The target is the NH(3)-dependent NAD(+) synthetase (NadE) of Coprothermobacter proteolyticus, which catalyses the last step of NAD+ biosynthesis. The site in question is a patch of helix, loop and strand that mixes charged and hydrophobic side chains.

Target sequence: MNTAMEETQRIEQFLRKALVSERKHGYLIGVSGGLDSAVVLKLLVQAVGKENVLGLILPDRDTEKKSTTLARSLLEQEKVPYKVISMTPLLRHLGVYKDMPLFLLPTRGLKESIVRRFYNDYTKKLNKPVFFAQWEEPPTQLPYFYEGIAYYRIKHRVRMATLYYYAEKNDYLLVGCTNLSERLIGFYVKYGDDVCDVAPIAHLYKTEVRQLSEYLSVPEDIRNRPPSPDLIPGITDEYSLGINYETLDQILAGLEEGKTAEDLKQLFPADIVELVINQVKFTQKLEGKPYMLKRA

The starting binder is a 124-residue nanobody (VHH): DVQLVESGGGLVQPGGSLRLSCAASGRTFSEYAVGWFRQAPGKEREFIGAISYSGDSIYYAVSEKGRFTISRDNSKNTLYLQMNSLRPEDTAVYYCAAEPGWYDLEDSSEYDYWGQGTLVTVSS

The two are predicted to dock like this:
């Protein structure tokens, strides 16, 4: 990564150029209360002005209250117009909440405890963290395995549909907040949070986004939060991955520099290195295109 | 929007019974969980219990030892709190409140809509 100042200037020019190229009036952004969307929001305001940015906060039943509070506070601080739109009625109408019987558990603490028990059981039975198991091996007969996958993925897809609806109503481009770490290991939902018109931090590792957040003066309470998709009670990014971002990004950066698996296993546990390398290879298959026949 | 109106409060002697009502307007029974809270003078608001938007699930605070029963009347969009074996410690303003999901029923900050409250006094 260039210096934070140079990288900020680069991204700002990219954002301005995209508006001109696409003949659009501004940017729509989903603000989650997490680090990546906060960094992108700051970049947008600096690039095109707060009056040309519209924020959406899209909580559902399982969204941590703190996430919505932080997202709202940031948008107010930046003086960016925004709307809060609950996804809960739409997800309930689709039947999503009945597929995962979390509604039988009366408190967040109970929901988190049960979810973590299922994740721990899956990790033991699949002999790897749940995130990696869902991509590499056929599922075993585990209760709620496919329901859990559908549960969290549909939330991203409903959010994507809502984001594009508001972008089109305003003749705005949709900006995405996916970073390079997430892209390389497939830590996103296909046809969900990976879909956008402009992706200004897709070239930066998570740890580089953190560095940029300090330069951009993102509030410390956002910068210090554990990364979380905030879709299932009790599950952070690093809990699902079984790896912290510092370690993940060092392995990914080592691969970018041409280090071999053997080189990396001298620095990191061999099983972790193999999981990451295999996942990077697998992620190359997560193209957003349907299989198509060539014209004869 | 949702509006909630409690009724049925009043003065009752220790050991007596009282039934509170919560009349809902709007879409509360089809979209929101509805809960009962109370607040005694000088104390924090206390969760009593809640019923799901479908009516299929009812949850009571652990501190409620079976003296209170939550029920509903679907034809009238009304929630009830039946209180039996009342004690002076039950003296409080009782509120019904609506929460958009079955997420964290005991956390009053999760409830978007509140009634004005109805006073229950248990005194000899």
């Amino acid at each position: 990564m260039n210096t934070a100042m140079e990288e900020t200037q680069r991204i700002e020019q990219f954002l301005r150029k995209a508006l001109v190229s696409e003949r659009k009036h501004g940017y729509l952004i989903g603000v989650s209360g997490g680090l990546d969307s906060a960094v992108v929001l700051k970049l947008l305001v600096q690039a095109v002005g707060k009056e040309n940015v519209l924020g959406l906060i899209l909580p559902d039943r399982d969204t941590e209250k703190k996430s919505t509070t932080l997202a709202r506070s940031l948008l107010e601080q930046e003086k960016v117009p925004y709307k809060v739109i609950s996804m809960t009625p739409l997800l309930r109408h689709l039947g999503v909440y009945k597929d995962m019987p979390l509604f039988l558990l009366p408190t967040r603490g109970l929901k988190e405890s049960i979810v973590r028990r299922f994740y721990n059981d899956y990790t033991k039975k699949l002999n790897k963290p749940v995130f990696f198991a869902q991509w590499e091996e056929p599922p075993t007969q585990l209760p709620y395995f496919y329901e859990g996958i559908a549960y969290y993925r549909i939330k991203h897809r409903v959010r994507m549909a809502t984001l594009y609806y508001y972008a089109e109503k305003n003749d705005y481009l949709l900006v995405g907040c996916t970073n390079l770490s997430e892209r390389l290991i497939g830590f996103y939902v296909k046809y969900g949070d990976d879909v956008c018109d402009v992706a200004p931090i897709a070239h930066l590792y998570k740890t580089e986004v953190r560095q940029l957040s300090e330069y951009l003066s993102v509030p410390e309470d956002i910068r210090n939060r554990p990364p979380s998709p905030d879709l299932i009670p009790g599950i952070t990014d690093e809990y699902s991955l079984g790896i912290n971002y510092e370690t993940l990004d060092q392995i990914l950066a080592g691969l970018e520099e041409g280090k071999t698996a053997e080189d990396l296993k001298q620095l990191f546990p061999a099983d972790i290195v193999e999981l990451v390398i295999n996942q990077v290879k697998f992620t190359q298959k997560l193209e957003g295109k349907p299989y198509m026949l060539k014209r004869a | 929007d949702v509006q909630l109106v409690e009724s049925g409060g009043g003065l009752v002697q220790p050991g007596g019974s009282l039934r509170l009502s919560c009349a809902a307007s709007g879409r509360t029974f089809s979209e929101y969980a509805v809960g009962w809270f109370r607040q005694a003078p000088g104390k924090e608001r206390e969760f009593i219990g809640a019923i799901s938007y479908s009516g299929d699930s009812i949850y009571y605070a652990v501190s409620e030892k079976g003296r209170f029963t939550i029920s509903r009347d679907n034809s009238k969009n009304t929630l009830y709190l039946q209180m039996n074996s009342l004690r002076p410690e039950d003296t409080a303003v009782y509120y019904c409140a609506a929460e958009p999901g079955w997420y964290d029923l005991e956390d009053s900050s999760e409830y978007d809509y509140w009634g004005q409250g109805t006073l229950v006094t248990v005194s000899s």

Numbering runs sequentially along each chain, with no antibody scheme applied. On the target, the site takes in Lys65, Arg72, Ser73, Glu76 and Asn170 in helices, Leu54, Tyr82, Lys83 and Val84 in strands, and Lys79 and Pro81 in a loop. All the structures and binding outcomes here are computed, and none has been measured. The starting nanobody, our current lead for now, cannot be placed reliably on the target.

Candidate 1 is S57I+I58T, which swaps the polar and hydrophobic character of two CDR2 neighbours. Neither original residue has contacts we can assign. Against the target, this variant is predicted to perform as poorly as the current lead. Its placement is still uncertain, and the substitutions are dropped.

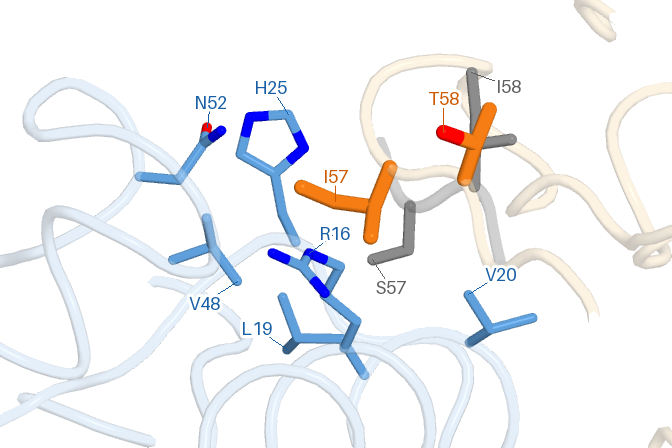
S57I+I58T near target residues including Arg16, Leu19 and Val20, with the old binder overlaid on the new pose, old side chains in gray, new ones in orange and target residues in blue. Here and below, any dashes link polar atoms that lie close in one sampled model; a bond that most other predictions lack is treated as absent in the text.

Candidate 2, S57E+I58T, replaces the same two unplaced residues, this time putting a negative charge at 57. Predicted binding holds at the same poor level. Neither a hydrophobic nor an acidic residue there settles the pose, so the starting design stays.

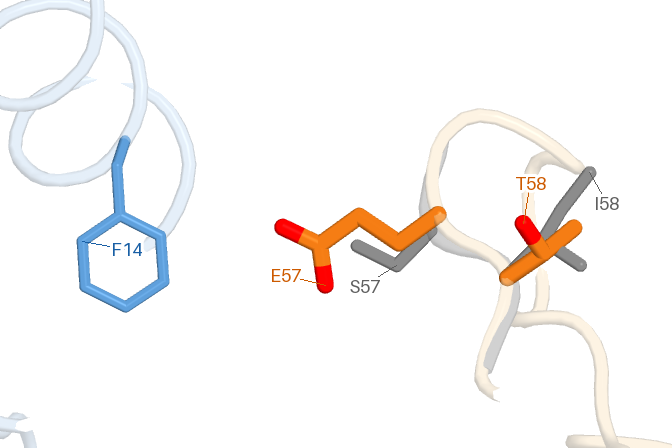
S57E+I58T with target Phe14, the old binder overlaid on the new pose.

Candidate 3, I58T+Y59N, pairs the threonine with a small amide in place of CDR2's Tyr59, whose partners are likewise unknown. With these substitutions, binding is expected to stay flat. There is again no dependable interface to interpret, and nothing is kept.

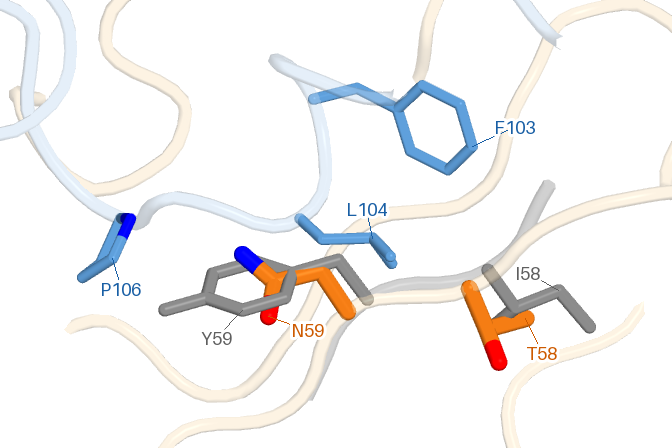
I58T+Y59N with target Phe103, Leu104 and Pro106, the old binder overlaid on the new pose.

Candidate 4, Y53W+I58T, enlarges a CDR2 aromatic that has no assignable contacts so far. Here the pair leaves computed binding as poor as before. The larger ring brings no definite pose, and the current lead is unchanged.

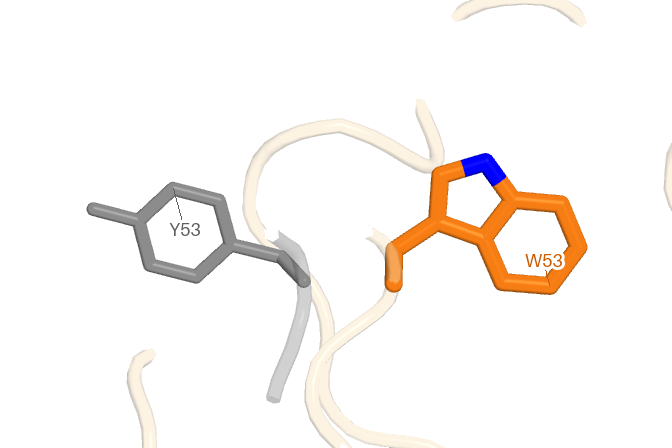
Y53W, with the old binder overlaid on the new pose and no target residue close enough to draw.

Candidate 5, T28I+I58T, reaches into CDR1, replacing the polar Thr28, also without known partners, with a hydrophobic side chain. This variant is predicted to perform far better than the current lead and takes its place.

The nanobody now has a credible pose, yet neither Ile28 nor Thr58 keeps a consistent contact with the target. Since I58T was also in the earlier candidates, Ile28 seems to matter in this background. It may influence loop shape, but the contacts don't explain the gain.

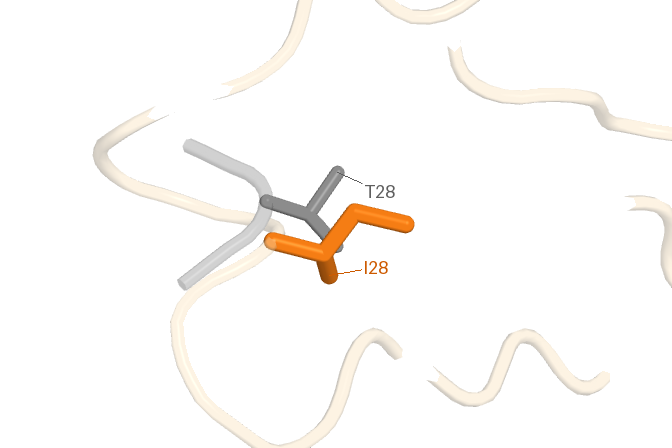
T28I, with the old binder overlaid on the new pose and no target residue in range.

Candidate 6 is I28T+D56R. It reverts Ile28, which has no lasting target contact, and reverses the charge of CDR2's Asp56, which just grazes target Lys79. Modelled binding deteriorates sharply versus the current lead, and the pose becomes uncertain. An arginine near a lysine could be repelled, but losing Ile28 could equally be responsible. Both substitutions are discarded.

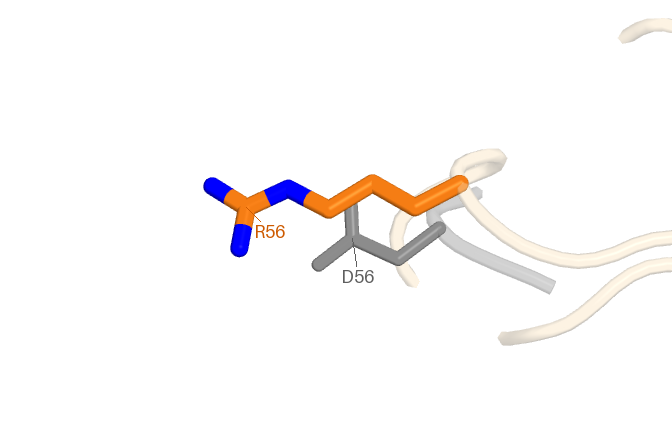
D56R, with the old binder overlaid on the new pose and no target residue close enough to draw.

Candidate 7, I28T+S30Y, combines that reversion with a bulky aromatic in CDR1. Neither Ile28 nor Ser30 engages the target consistently. If the pair is applied, binding is expected to go down a long way. The pose is again lost, which casts suspicion on the shared reversion without clearing Tyr30. The current lead stands.

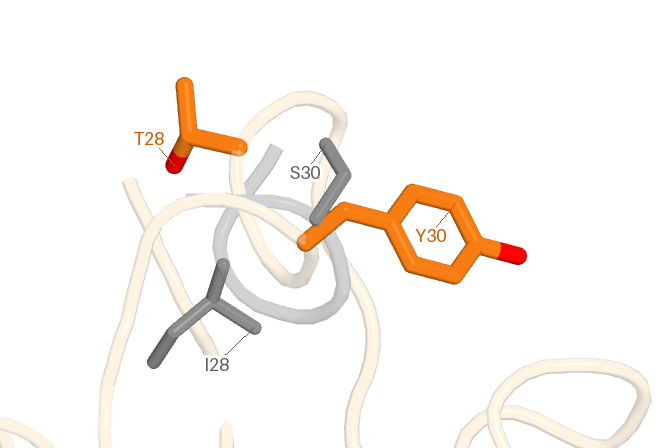
I28T+S30Y, with no target residue in range.

Candidate 8, I28T+D112E, makes the reversion while lengthening an acidic CDR3 side chain by one methylene. Neither outgoing residue has a regular partner on the target. Here the pair raises predicted binding, and the current lead becomes the starting sequence plus I58T+D112E.

Thr28 and Glu112 make no sustained contacts either. Every earlier design with Thr28 lacked a reliable pose, so Glu112 is the likely contributor, perhaps through the conformation of CDR3. Ile28 is evidently dispensable in this background.

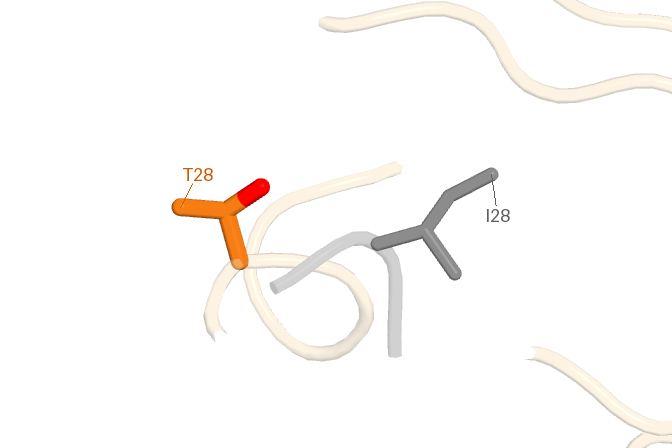
I28T, with the old binder overlaid on the new pose and no target residue nearby to draw.

Candidate 9, S108A+E112D, removes a hydroxyl and restores the shorter acid, at two CDR3 positions without persistent target contacts. The variant is predicted to perform far worse than the current lead and is set aside. It has no trustworthy pose, which fits a supporting role for Glu112, although the effect of Ala108 can't be separated out.

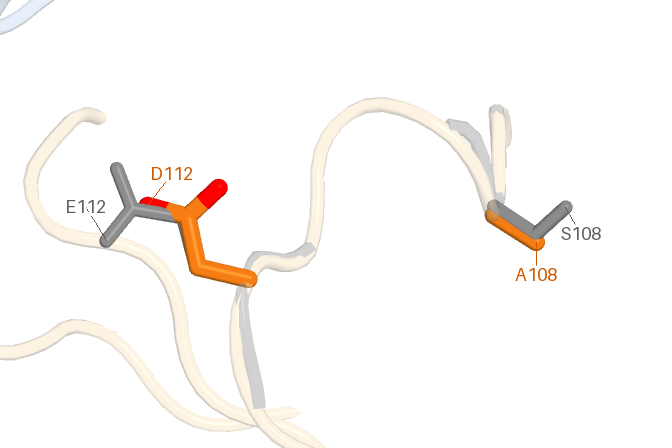
S108A+E112D, with no target residue close enough to draw.

Candidate 10, E106T+E112D, shortens residue 112 and removes the charge of Glu106, another CDR3 residue with no stable partner on the target. Computed binding deteriorates steeply, so the current lead stays. The placement is once more unreliable. E112D is the common factor with the previous candidate, though Thr106 may contribute.

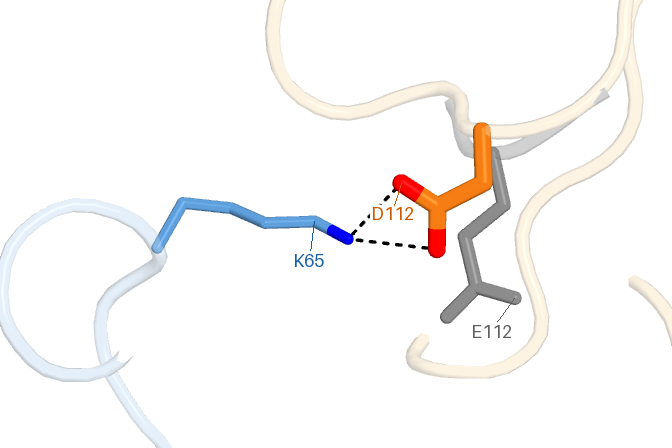
E112D with target Lys65, the old binder overlaid on the new pose.

Candidate 11 is D56E+E99Q. In the current lead, the binder's Asp56 lies close to the like charge of target Glu76, while Glu99 in CDR3 has no consistent contact. With both substitutions applied, binding is expected to go up, and both are carried forward.

Glu56 is still near Glu76, and Gln99 picks up no regular partner, so the contacts offer no clear explanation. A longer side chain might give the two carboxylates more freedom to avoid each other, or neutralising residue 99 might help the base of CDR3. Neither substitution can be credited alone.

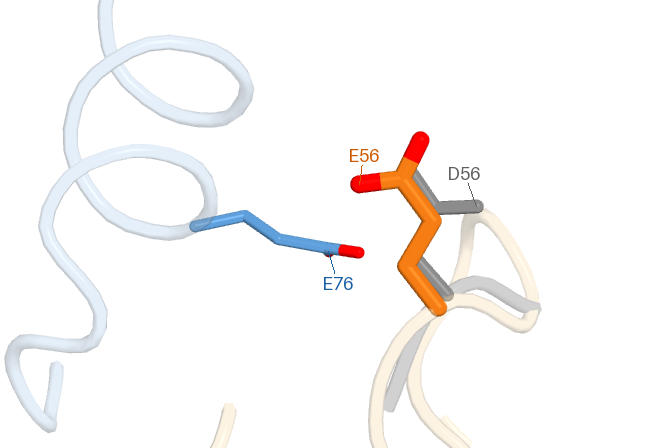
D56E with target Glu76.

Candidate 12 is P100Y. The binder's Pro100, in CDR3, rests against target Val84 and hydrogen-bonds through its backbone to target Arg72. Here the substitution lowers predicted binding and is not kept.

Tyr100 retains both interactions and adds packing against Arg72. In CDR2, Ser54 now presses against target Glu76, while Glu56 gains a backbone hydrogen bond to target Lys79 and loses its close approach to Glu76. These changes look helpful and don't account for the drop. My guess is that proline's rigidity holds CDR3 in a useful shape, which is worth more than the added contacts.

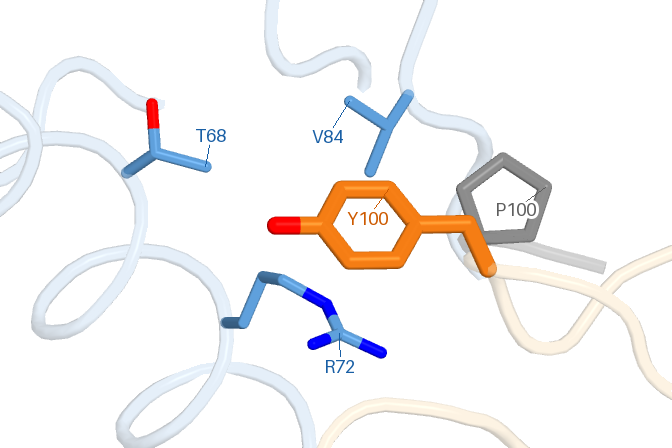
P100Y with target Thr68, Arg72 and Val84.

Candidate 13 is E56H+Q99E+E112D. It replaces the binder's acid near target Glu76 with histidine and reverts two CDR3 residues that lack steady contacts. Against the target, this variant is predicted to perform far worse than the current lead, and it is dropped.

No reliable pose remains, so any benefit from removing the like charge is invisible. This design shares Thr28 and Asp112 with every other one that could not be placed, which points toward E112D, but the other two substitutions could also matter.

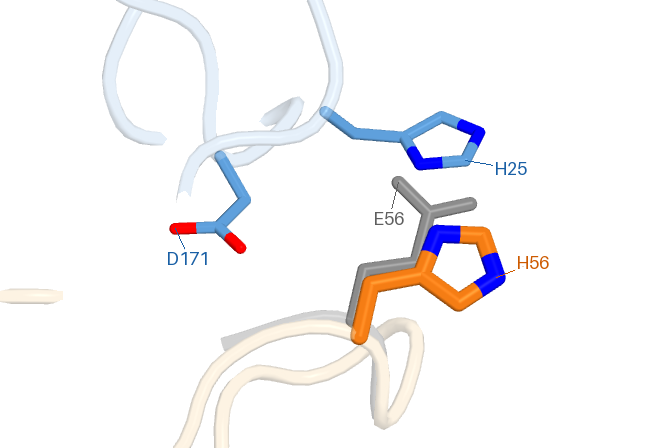
E56H with target His25 and Asp171, the old binder overlaid on the new pose.

Candidate 14 is Y103L, which puts a branched aliphatic side chain where a CDR3 tyrosine lies against target Leu54 and Lys83. Modelled binding deteriorates greatly versus the current lead, so the tyrosine stays.

Leu103 still touches both residues, but the interface shifts elsewhere. The binder's Tyr53 gains packing with target Ser73, and Glu56 gains packing and a backbone hydrogen bond with target Glu76, while the salt bridge from binder Glu31 to target Lys65 disappears. A flat ring probably covers the leucine and the lysine's hydrocarbon stem better, and may hold the nanobody at an angle that allows that salt bridge.

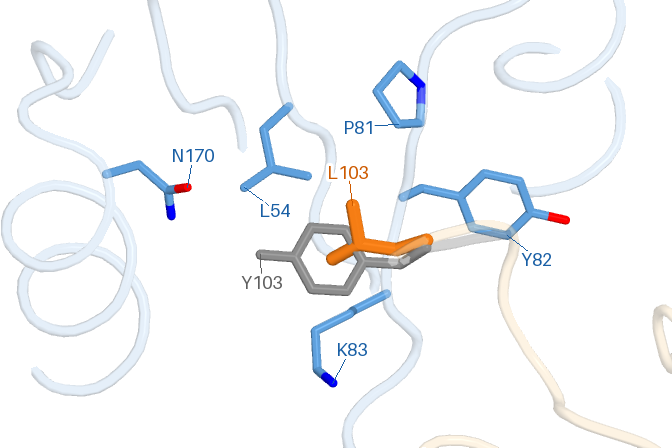
Y103L with target Leu54, Pro81, Tyr82, Lys83 and Asn170.

The best design overall is candidate 11, which differs from the start by D56E+I58T+E99Q+D112E. It is predicted to bind far better than the starting nanobody, with moderate confidence in the modelled interface.

Its sequence is: DVQLVESGGGLVQPGGSLRLSCAASGRTFSEYAVGWFRQAPGKEREFIGAISYSGESTYYAVSEKGRFTISRDNSKNTLYLQMNSLRPEDTAVYYCAAQPGWYDLEDSSEYEYWGQGTLVTVSS

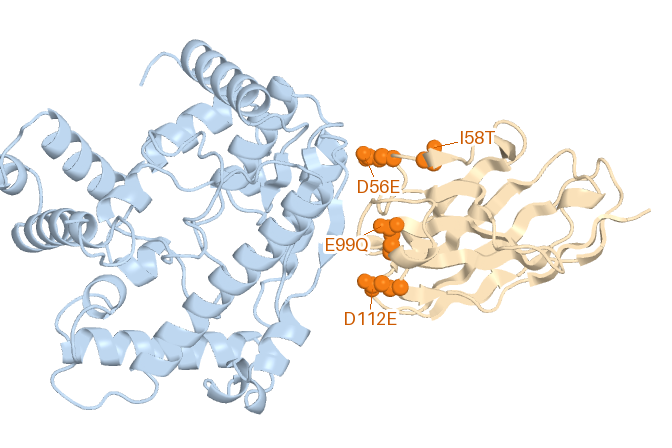
The whole final complex, with the target in pale blue, the binder in pale orange and side chains that differ from the start as orange spheres.

For this target, the predictions favor a CDR3 that lays rings along the strand. The binder's Pro100 sits against target Val84, with a backbone hydrogen bond to Arg72. Trp102 packs against target Tyr82 and pairs with it backbone to backbone, and Tyr103 covers target Leu54 and Lys83. Avoid tyrosine at 100 and especially leucine at 103, even though both preserve the local contacts.

Around that core, the model favors acids facing the target's lysines, with binder Glu31 bridging to Lys65 and binder Glu110 to Lys83. Hydroxyl-bearing residues meet the helix: the binder's Ser52 and Ser54 hydrogen-bond to target Glu76, and Tyr53 lies across target Arg72 and Glu76 while bonding to the backbone of Ser73. These roles are read from the predicted structure, as none was tested by a single substitution. Binder position 56 remains unresolved, since its glutamate sits near a like charge and arginine and histidine were tried only alongside reversions.

The predictions also favor keeping some binder residues that make no steady contact at all. Every design with a credible pose has Thr58 together with either Ile28 or Glu112, and the best combines Thr58, Gln99 and Glu112. Keep that combination, and avoid pairing Thr28 with Asp112.